# Edits to a minibinder against a bacterial acyl-CoA thioesterase

Target sequence: MTDKAASSTTFRVRYQETDQMGFVYYGNYFTWFEVGRTELFRAAGLPYTMMEEQGIYLPVTHAECNYKSSCKYDDLVTVVTGIEKITPVRIQFYYRVLAGDDRVLASGSTTHAFIDSSGRPVNLAKKAPVLWSKIQEIV

Starting binder sequence: MKKIKLQKLQFDLANKLLKKYDEIEKTRIYFDFDKMELIAILTLKNGEKVIIIIMPDGTVLIFRFLDGKMTVDKFKVELKQ

Co-folded model of the target and the binder:
């Protein structure tokens, strides 16, 4: 399904990610999504810093998280990230957040526009055709 | 670059505001680059819906909906960093 295009990153929940009861803050899942997509692109040889050096930015235009189960400080967490859809002007990722015992903690998605440093839309296929081609190989 | 920084500040604020709510089932966030407005829609397990709007000047509106009743909170946050 998505396993060939998917990337996974595993880490332990840190204290600063949790409330006084030790449970992970809801907003922190979006930070974990960011880790996932950043590492997906890094593993493909396309780190975000490379794109930004070419004047290309990927701000979020839509994000969604469906919370299934809580997790706590020092739990083992795996973020599975893949590319759901890409066009020359937008990219959409999907995410699954798994506990160490394979329990699904959360799922979600993010959609990003390609823009330049002035905030104007970018057609990636025209502005950076080599980058565009490499991203399509990930999908 | 100014818009990208502002959006990041608005997104960070939205994430912090989620701390005010227990038992969130779903969060959806929309961002409008023309208006520079962030809209977060929370669905809580008890059926309550919360809509948070963060404007570029730091104005925050929070609408809460439960059983056909709506309440509104408004305040302003300095967006800096």
């Amino acid at each position: 399904m998505t396993d060939k295009a998917a990337s996974s990153t595993t880490f332990r929940v840190r204290y600063q990610e949790t409330d006084q009861m030790g449970f992970v803050y809801y907003g922190n899942y979006f930070t974990w999504f960011e880790v996932g997509r950043t590492e997906l692109f890094r593993a493909a040889g396309l780190p975000y810093t490379m794109m930004e050096e070419q004047g290309i930015y990927l701000p979020v235009t839509h994000a969604e998280c469906n919370y299934k189960s809580s997790c706590k400080y020092d739990d083992l967490v795996t973020v599975v990230t893949g590319i759901e859809k890409i066009t020359p002007v937008r990219i959409q990722f999907y995410y699954r957040v798994l506990a160490g015992d394979d329990r699904v903690l959360a799922s979600g998605s993010t959609t990003h526009a390609f823009i330049d440093s002035s905030g104007r839309p970018v057609n990636l296929a025209k502005k950076a055709p080599v980058l565009w081609s490499k991203i399509q190989e990930i999908v | 670059m100014k818009k990208i920084k502002l959006q990041k500040l608005q997104f960070d604020l939205a994430n912090k505001l989620l701390k005010k709510y227990d038992e969130i089932e779903k969060t959806r966030i929309y961002f409008d680059f023309d208006k520079m407005e962030l809209i977060a829609i929370l669905t809580l397990k008890n059926g309550e819906k919360v809509i948070i709007i963060i404007m570029p000047d730091g104005t925050v509106l929070i609408f809460r909906f439960l059983d056909g009743k709506m309440t509104v909170d408004k305040f302003k946050v300095e967006l800096k960093q």

All structures and effects on binding described here were computationally predicted, not measured in a laboratory.

## E25L and Y30N

The predicted effect of E25L with Y30N, both in the binder's first strand, was neutral. Position 25 kept its backbone hydrogen bond to target Y67, an interaction that needs no particular side chain. N30 replaced tyrosine's packing against target H62 with a hydrogen bond, possibly an even trade. The starting design was retained.

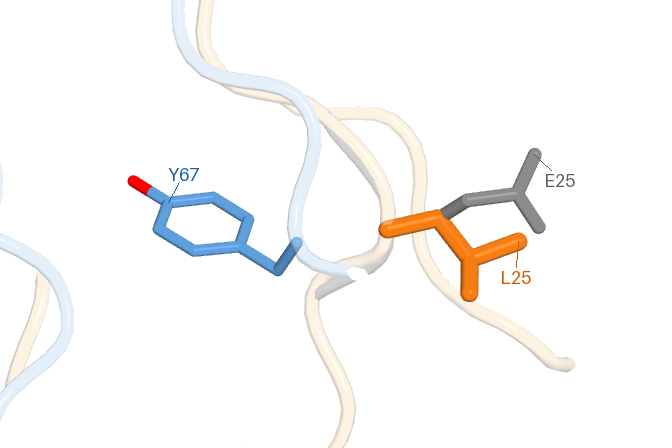
E25L beside target Y67, with the old side chain gray, the new one orange and target residues blue. Only one of the repeated predictions is pictured each time, with dashes for its possible hydrogen bonds; the text counts only contacts that most of the models share.

## I4S and F31Y

I4S in the first helix and F31Y in the first strand presumably made the binder far inferior to the starting design, and both were discarded. I4 had packed against target Y57 and I115, and F31 against target T61. The variant could not be placed reliably on the target, so its contacts were unknown. Both edits added polarity, which may have disturbed this packing.

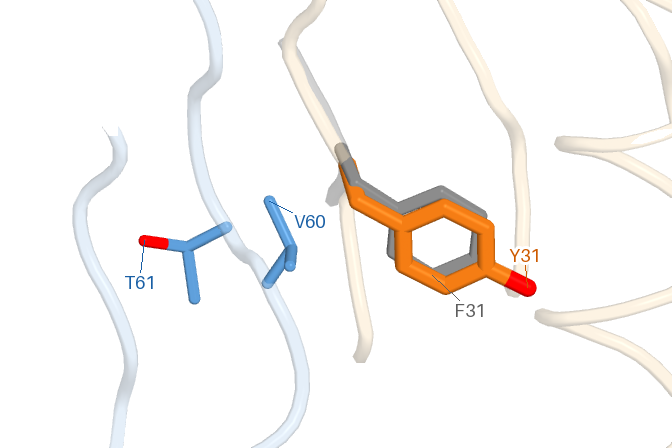
F31Y with target V60 and T61.

## D22R and F33L

With the loop edits D22R and F33L, the modelled complex seemed more tightly bound. D22 had only grazed target Y26, whereas R22 formed a salt bridge with target D19. L33 preserved phenylalanine's packing against target P59 and T61, and binder I4 and Q7 also reached P59. Charge pairing plausibly helped, although neither edit was tested alone. This variant became the best design so far.

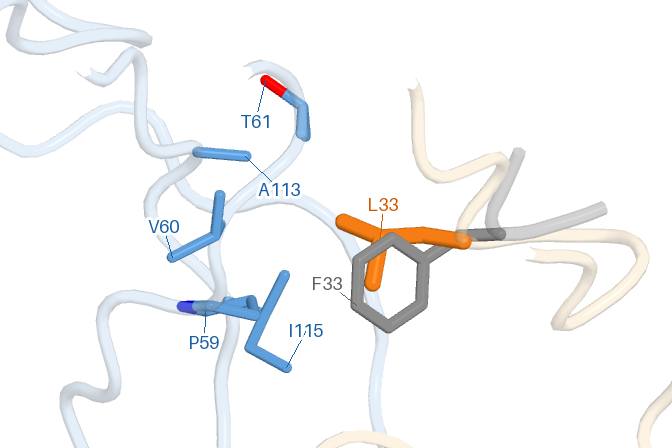
F33L with target P59, V60, T61, A113 and I115.

## E23V and Y30N

E23V in a loop and Y30N in the first strand left predicted affinity about unchanged. V23 lost a backbone hydrogen bond to target Y26, and N30 again hydrogen-bonded to target H62 instead of packing against it. Histidine can engage both aromatic and polar partners, which may explain this tolerance. Neither edit was kept.

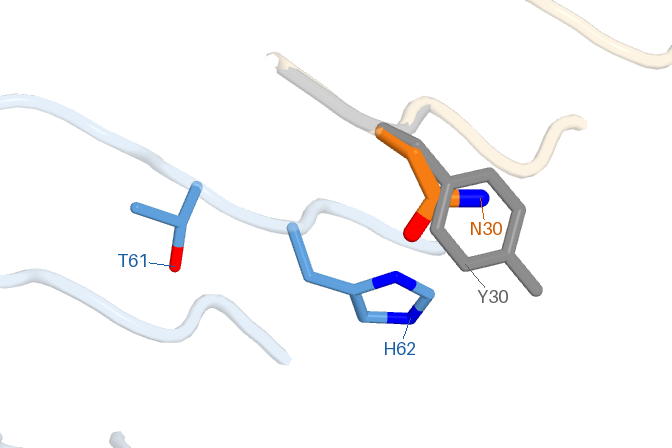
Y30N with target T61 and H62.

## K3L and K19F

The computed effect of K3L with K19F, both in the first helix, was favorable. L3 gave up lysine's packing and hydrogen bond at target G119, making only marginal contact there and with target I115. F19 extended the packing at target Y25 to G27 and N28. That broader contact may have helped, though neighboring contacts also shifted. Both edits were carried forward.

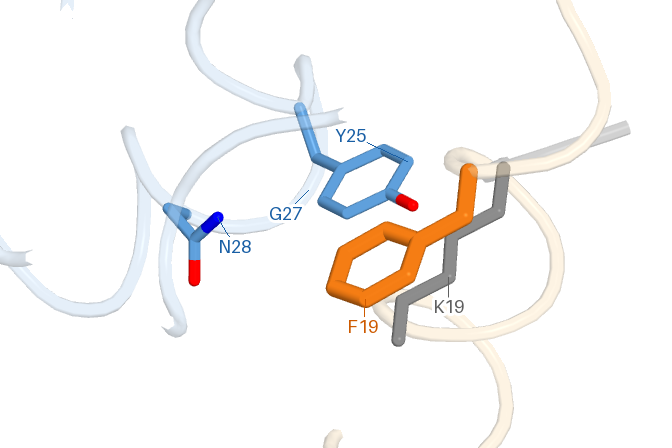
K19F with target Y25, G27 and N28.

## I4R and I29L

I4R in the first helix and I29L in the first strand presumably left the binder inferior to the best design so far. R4 exchanged packing against target Y57 and P59 for a salt bridge with target E52, and binder Q7 and F11 lost packing nearby. L29 kept its contact with target F30 and added packing on target A63. As with serine, lost hydrophobic contact at position 4 was a plausible cause. The pair was dropped.

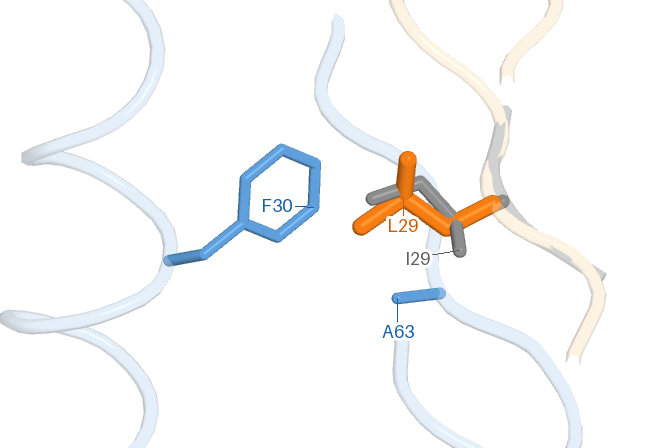
I29L with target F30 and A63.

## F19L and E23D

With F19L in the first helix and E23D in the following loop, the predicted complex seemed about as tightly bound. L19 still packed against target Y25 but no longer reached G27 or N28, suggesting that the ring's broader contact was dispensable. D23, like glutamate, scarcely met target Y26. The best design so far was unchanged.

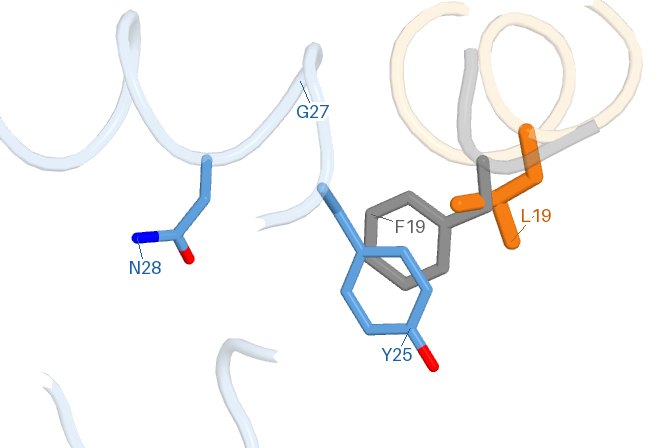
F19L with target Y25, G27 and N28.

## N15L and E25A

N15L in the first helix and E25A in the first strand kept computed affinity about the same. L15 added hydrophobic contact with target F30 to the existing packing on target G27, but binder F19 lost G27 and N28, perhaps offsetting it. Even alanine at position 25 preserved the backbone bond to target Y67. Neither edit was adopted.

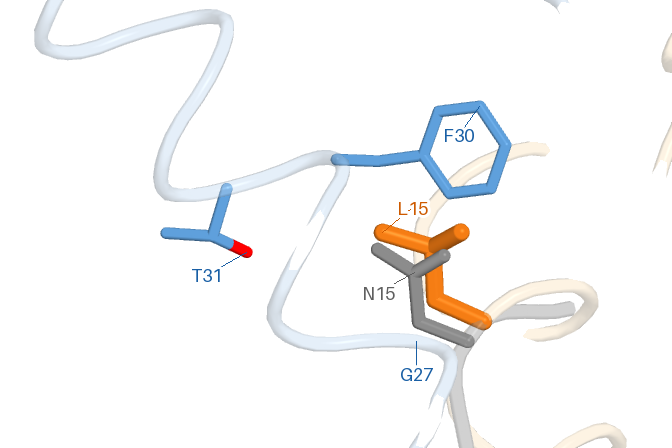
N15L with target G27, F30 and T31.

## I24T and F31W

The predicted effect of I24T in a loop and F31W in the first strand was unfavorable. T24 still packed against target Y26 and Y67, though with a more polar side chain. W31 kept the backbone bond to target T61 but lost the packing there. Either a poorer fit of the larger ring or a hydroxyl beside the tyrosines could have been responsible. Both edits were set aside.

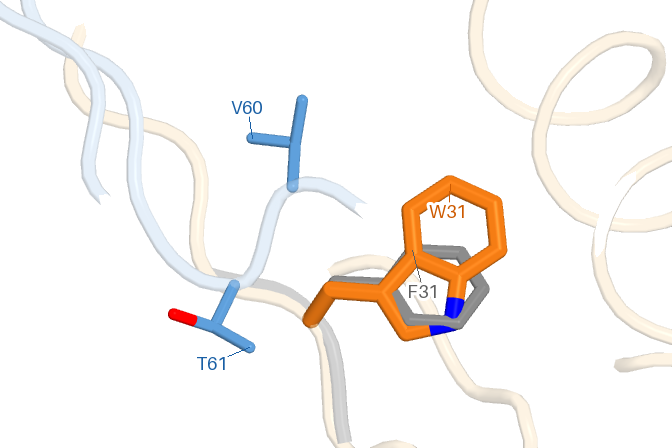
F31W with target V60 and T61.

## Q7L and K26L

Q7L in the first helix and K26L in the first strand made the binder, by prediction, far inferior to the best design so far. L7 still packed against target P59 but lost glutamine's hydrogen bond to the target V60 backbone. L26 still packed against target E64 and N66 but lost the salt bridge to E64. Leucine can supply neither polar interaction, which probably mattered, although their separate contributions were unresolved. The variant was rejected.

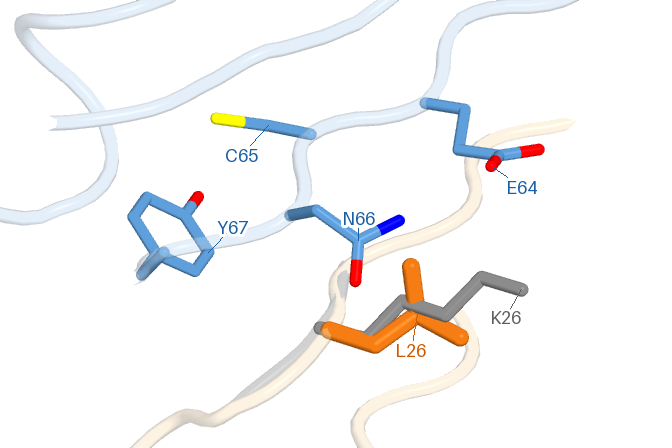
K26L with target E64, C65, N66 and Y67.

## E23R and I24V

With the loop edits E23R and I24V, the modelled complex seemed just as tightly bound. Both positions gained backbone hydrogen bonds to target Y26, without evident benefit. The smaller V24 preserved packing against target Y26 and Y67, suggesting that valine supplied enough hydrophobic surface. Neither edit was retained.

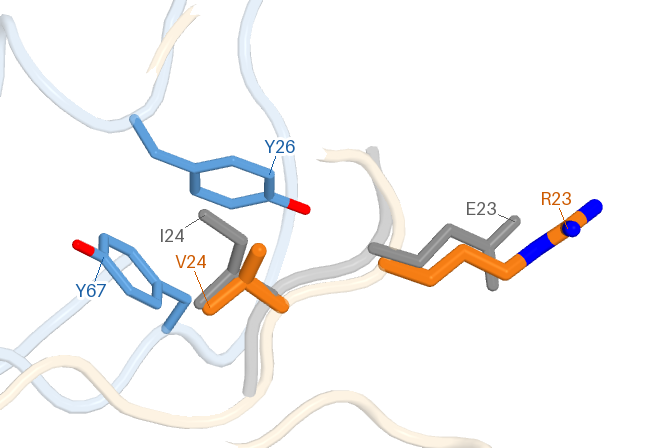
I24V and E23R with target Y26 and Y67.

## F19S and R28V

F19S in the first helix and R28V in the first strand raised predicted affinity. S19 stayed against target Y25 and replaced the ring's wider packing with a hydrogen bond to the target G27 backbone. V28 packed against target H62 as well as E64, which arginine had already contacted. Serine's hydroxyl suits an exposed backbone and branched valine favors strands, so either could have contributed. This variant became the best design so far.

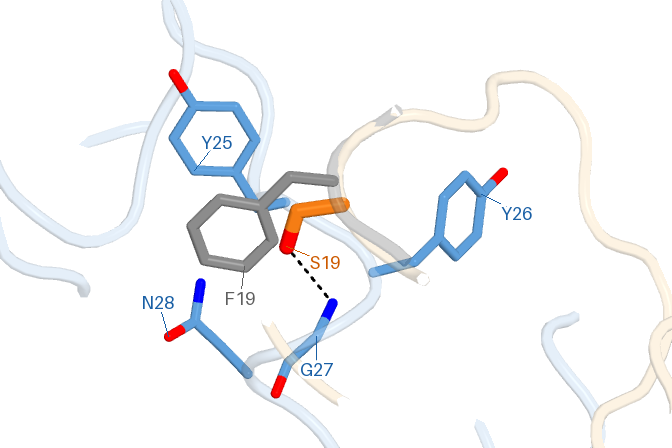
F19S with target Y25, Y26, G27 and N28.

## F11L and Y21L

The computed effect of F11L in the first helix and Y21L in the following loop was essentially null. L11 largely lost phenylalanine's packing against target V60, while position 21 remained at the fringe of target Y26. New contacts from binder L18 and E23 to Y26 may have compensated, or the ring at position 11 may have contributed little. The edits were not kept.

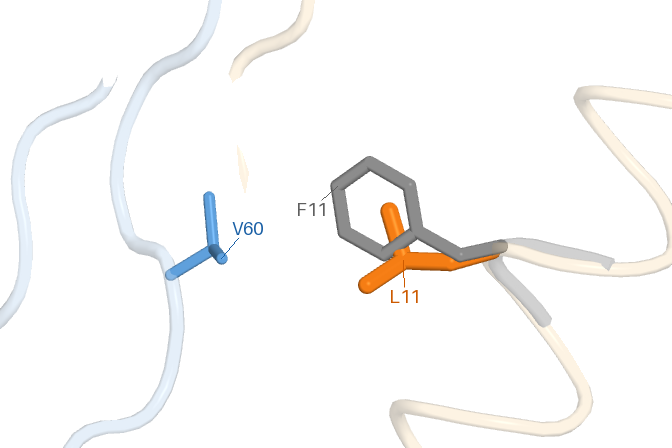
F11L with target V60.

## E23L and E25Y

E23L in a loop and E25Y in the first strand presumably left the binder on par with the best design so far. L23 made as little contact with target Y26 as glutamate had. Y25 on the binder kept the backbone bond to target Y67 but added no packing, so the extra nonpolar surface apparently went unused. Neither edit was carried forward.

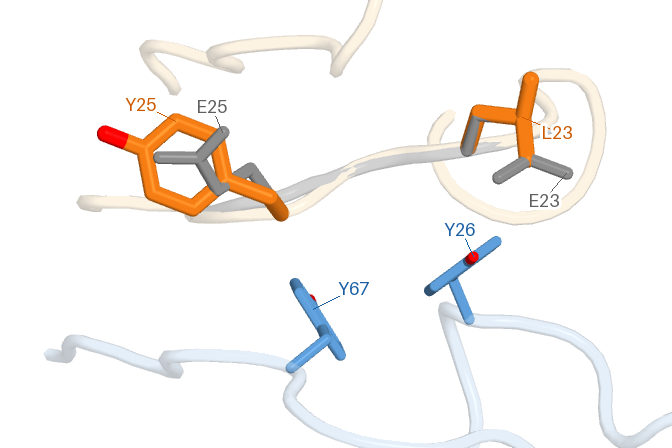
E25Y and E23L with target Y26 and Y67.

## I29V and Y30W

With I29V and Y30W in the first strand, the predicted complex seemed about as tightly bound. V29 preserved both the packing against target F30 and the backbone bond to target A63. W30 packed against target H62 as tyrosine had, gaining no new partner from its larger ring. The best design so far stood.

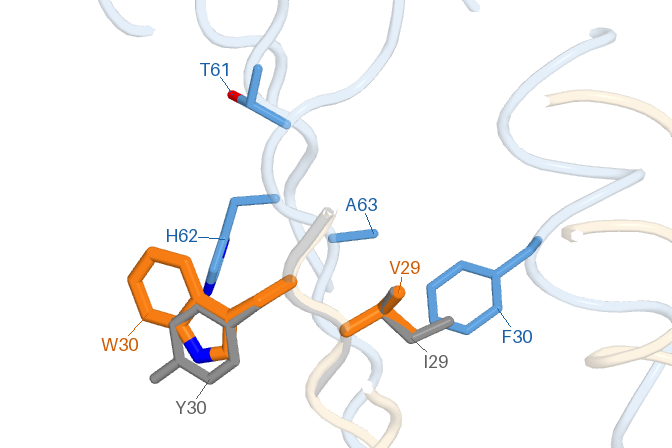
I29V and Y30W with target F30, T61, H62 and A63.

## R22P and F31S

R22P in a loop and F31S in the first strand lowered computed affinity. P22 lost the salt bridge to target D19 and only brushed target Y26. S31 kept both the backbone bond and the packing at target T61, though with a much smaller side chain. The lost charge pair was consistent with the earlier D22R variant, but removing phenylalanine may also have mattered. Both edits were discarded.

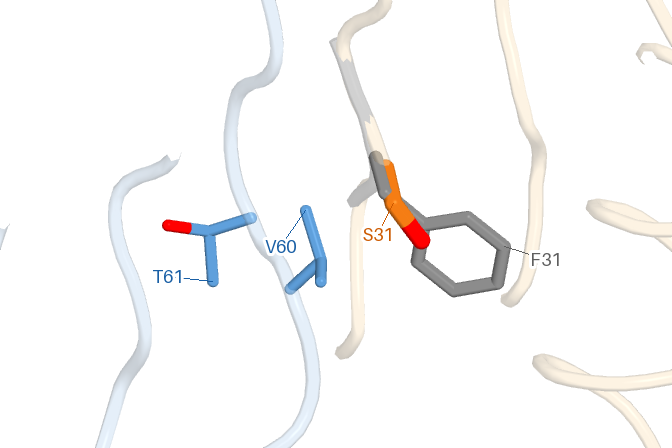
F31S with target V60 and T61.

## I24V and V28I

The predicted effect of I24V in a loop and V28I in the first strand was neutral. V24 again packed against target Y26 and Y67, and I28 matched valine's contacts with target H62 and E64. These similar branched side chains appeared interchangeable at both sites, and neither edit was adopted.

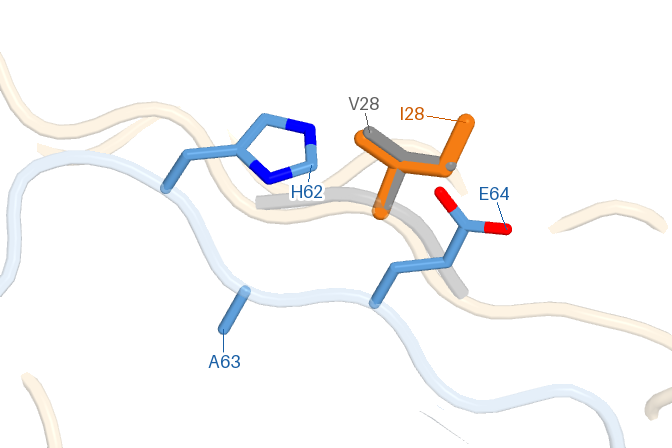
V28I with target H62, A63 and E64.

## Final design

The best design overall was the F19S and R28V variant, which differed from the start by K3L, K19S, D22R, R28V and F33L. It was predicted to bind far better than the starting design, and its interface was modelled with confidence.

Final binder sequence: MKLIKLQKLQFDLANKLLSKYREIEKTVIYFDLDKMELIAILTLKNGEKVIIIIMPDGTVLIFRFLDGKMTVDKFKVELKQ

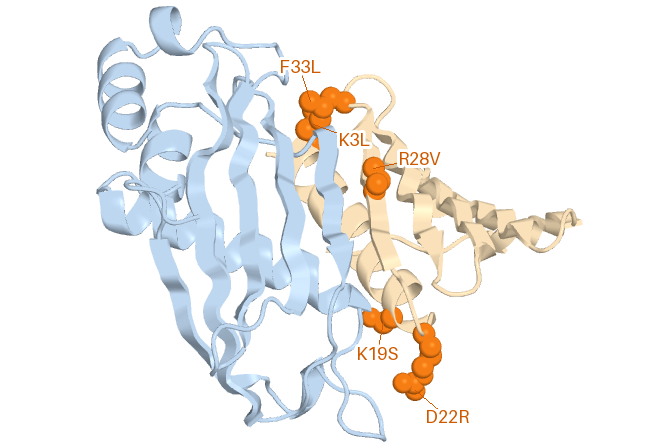
The final complex, with the target pale blue, the binder pale orange and side chains that differ from the start shown as orange spheres.

## What the predictions favor against this target

The predictions favored a binder strand paired with the target's strand, through backbone bonds from positions 25, 27, 29 and 31 to target Y67, C65, A63 and T61. Hydrophobic packing accompanied this pairing: I4 against target Y57 and P59, isoleucine or valine at 24 against target Y26 and Y67, the same pair at 28 against target H62 and E64 and at 29 against target F30, F31 against target T61, and L33 against target P59 and T61.

The favored polar side chains each had a specific target partner: Q7 with the V60 backbone, S19 with the G27 backbone, R22 with D19 and K26 with E64. Positions 23, 25 and 30 tolerated varied chemistry, and added hydrophobicity there brought no predicted gain.

The changes to avoid were polar residues at position 4, replacement of F31, loss of R22 and the joint loss of Q7 and K26. Because every variant combined two edits, these preferences remain inferences about individual positions.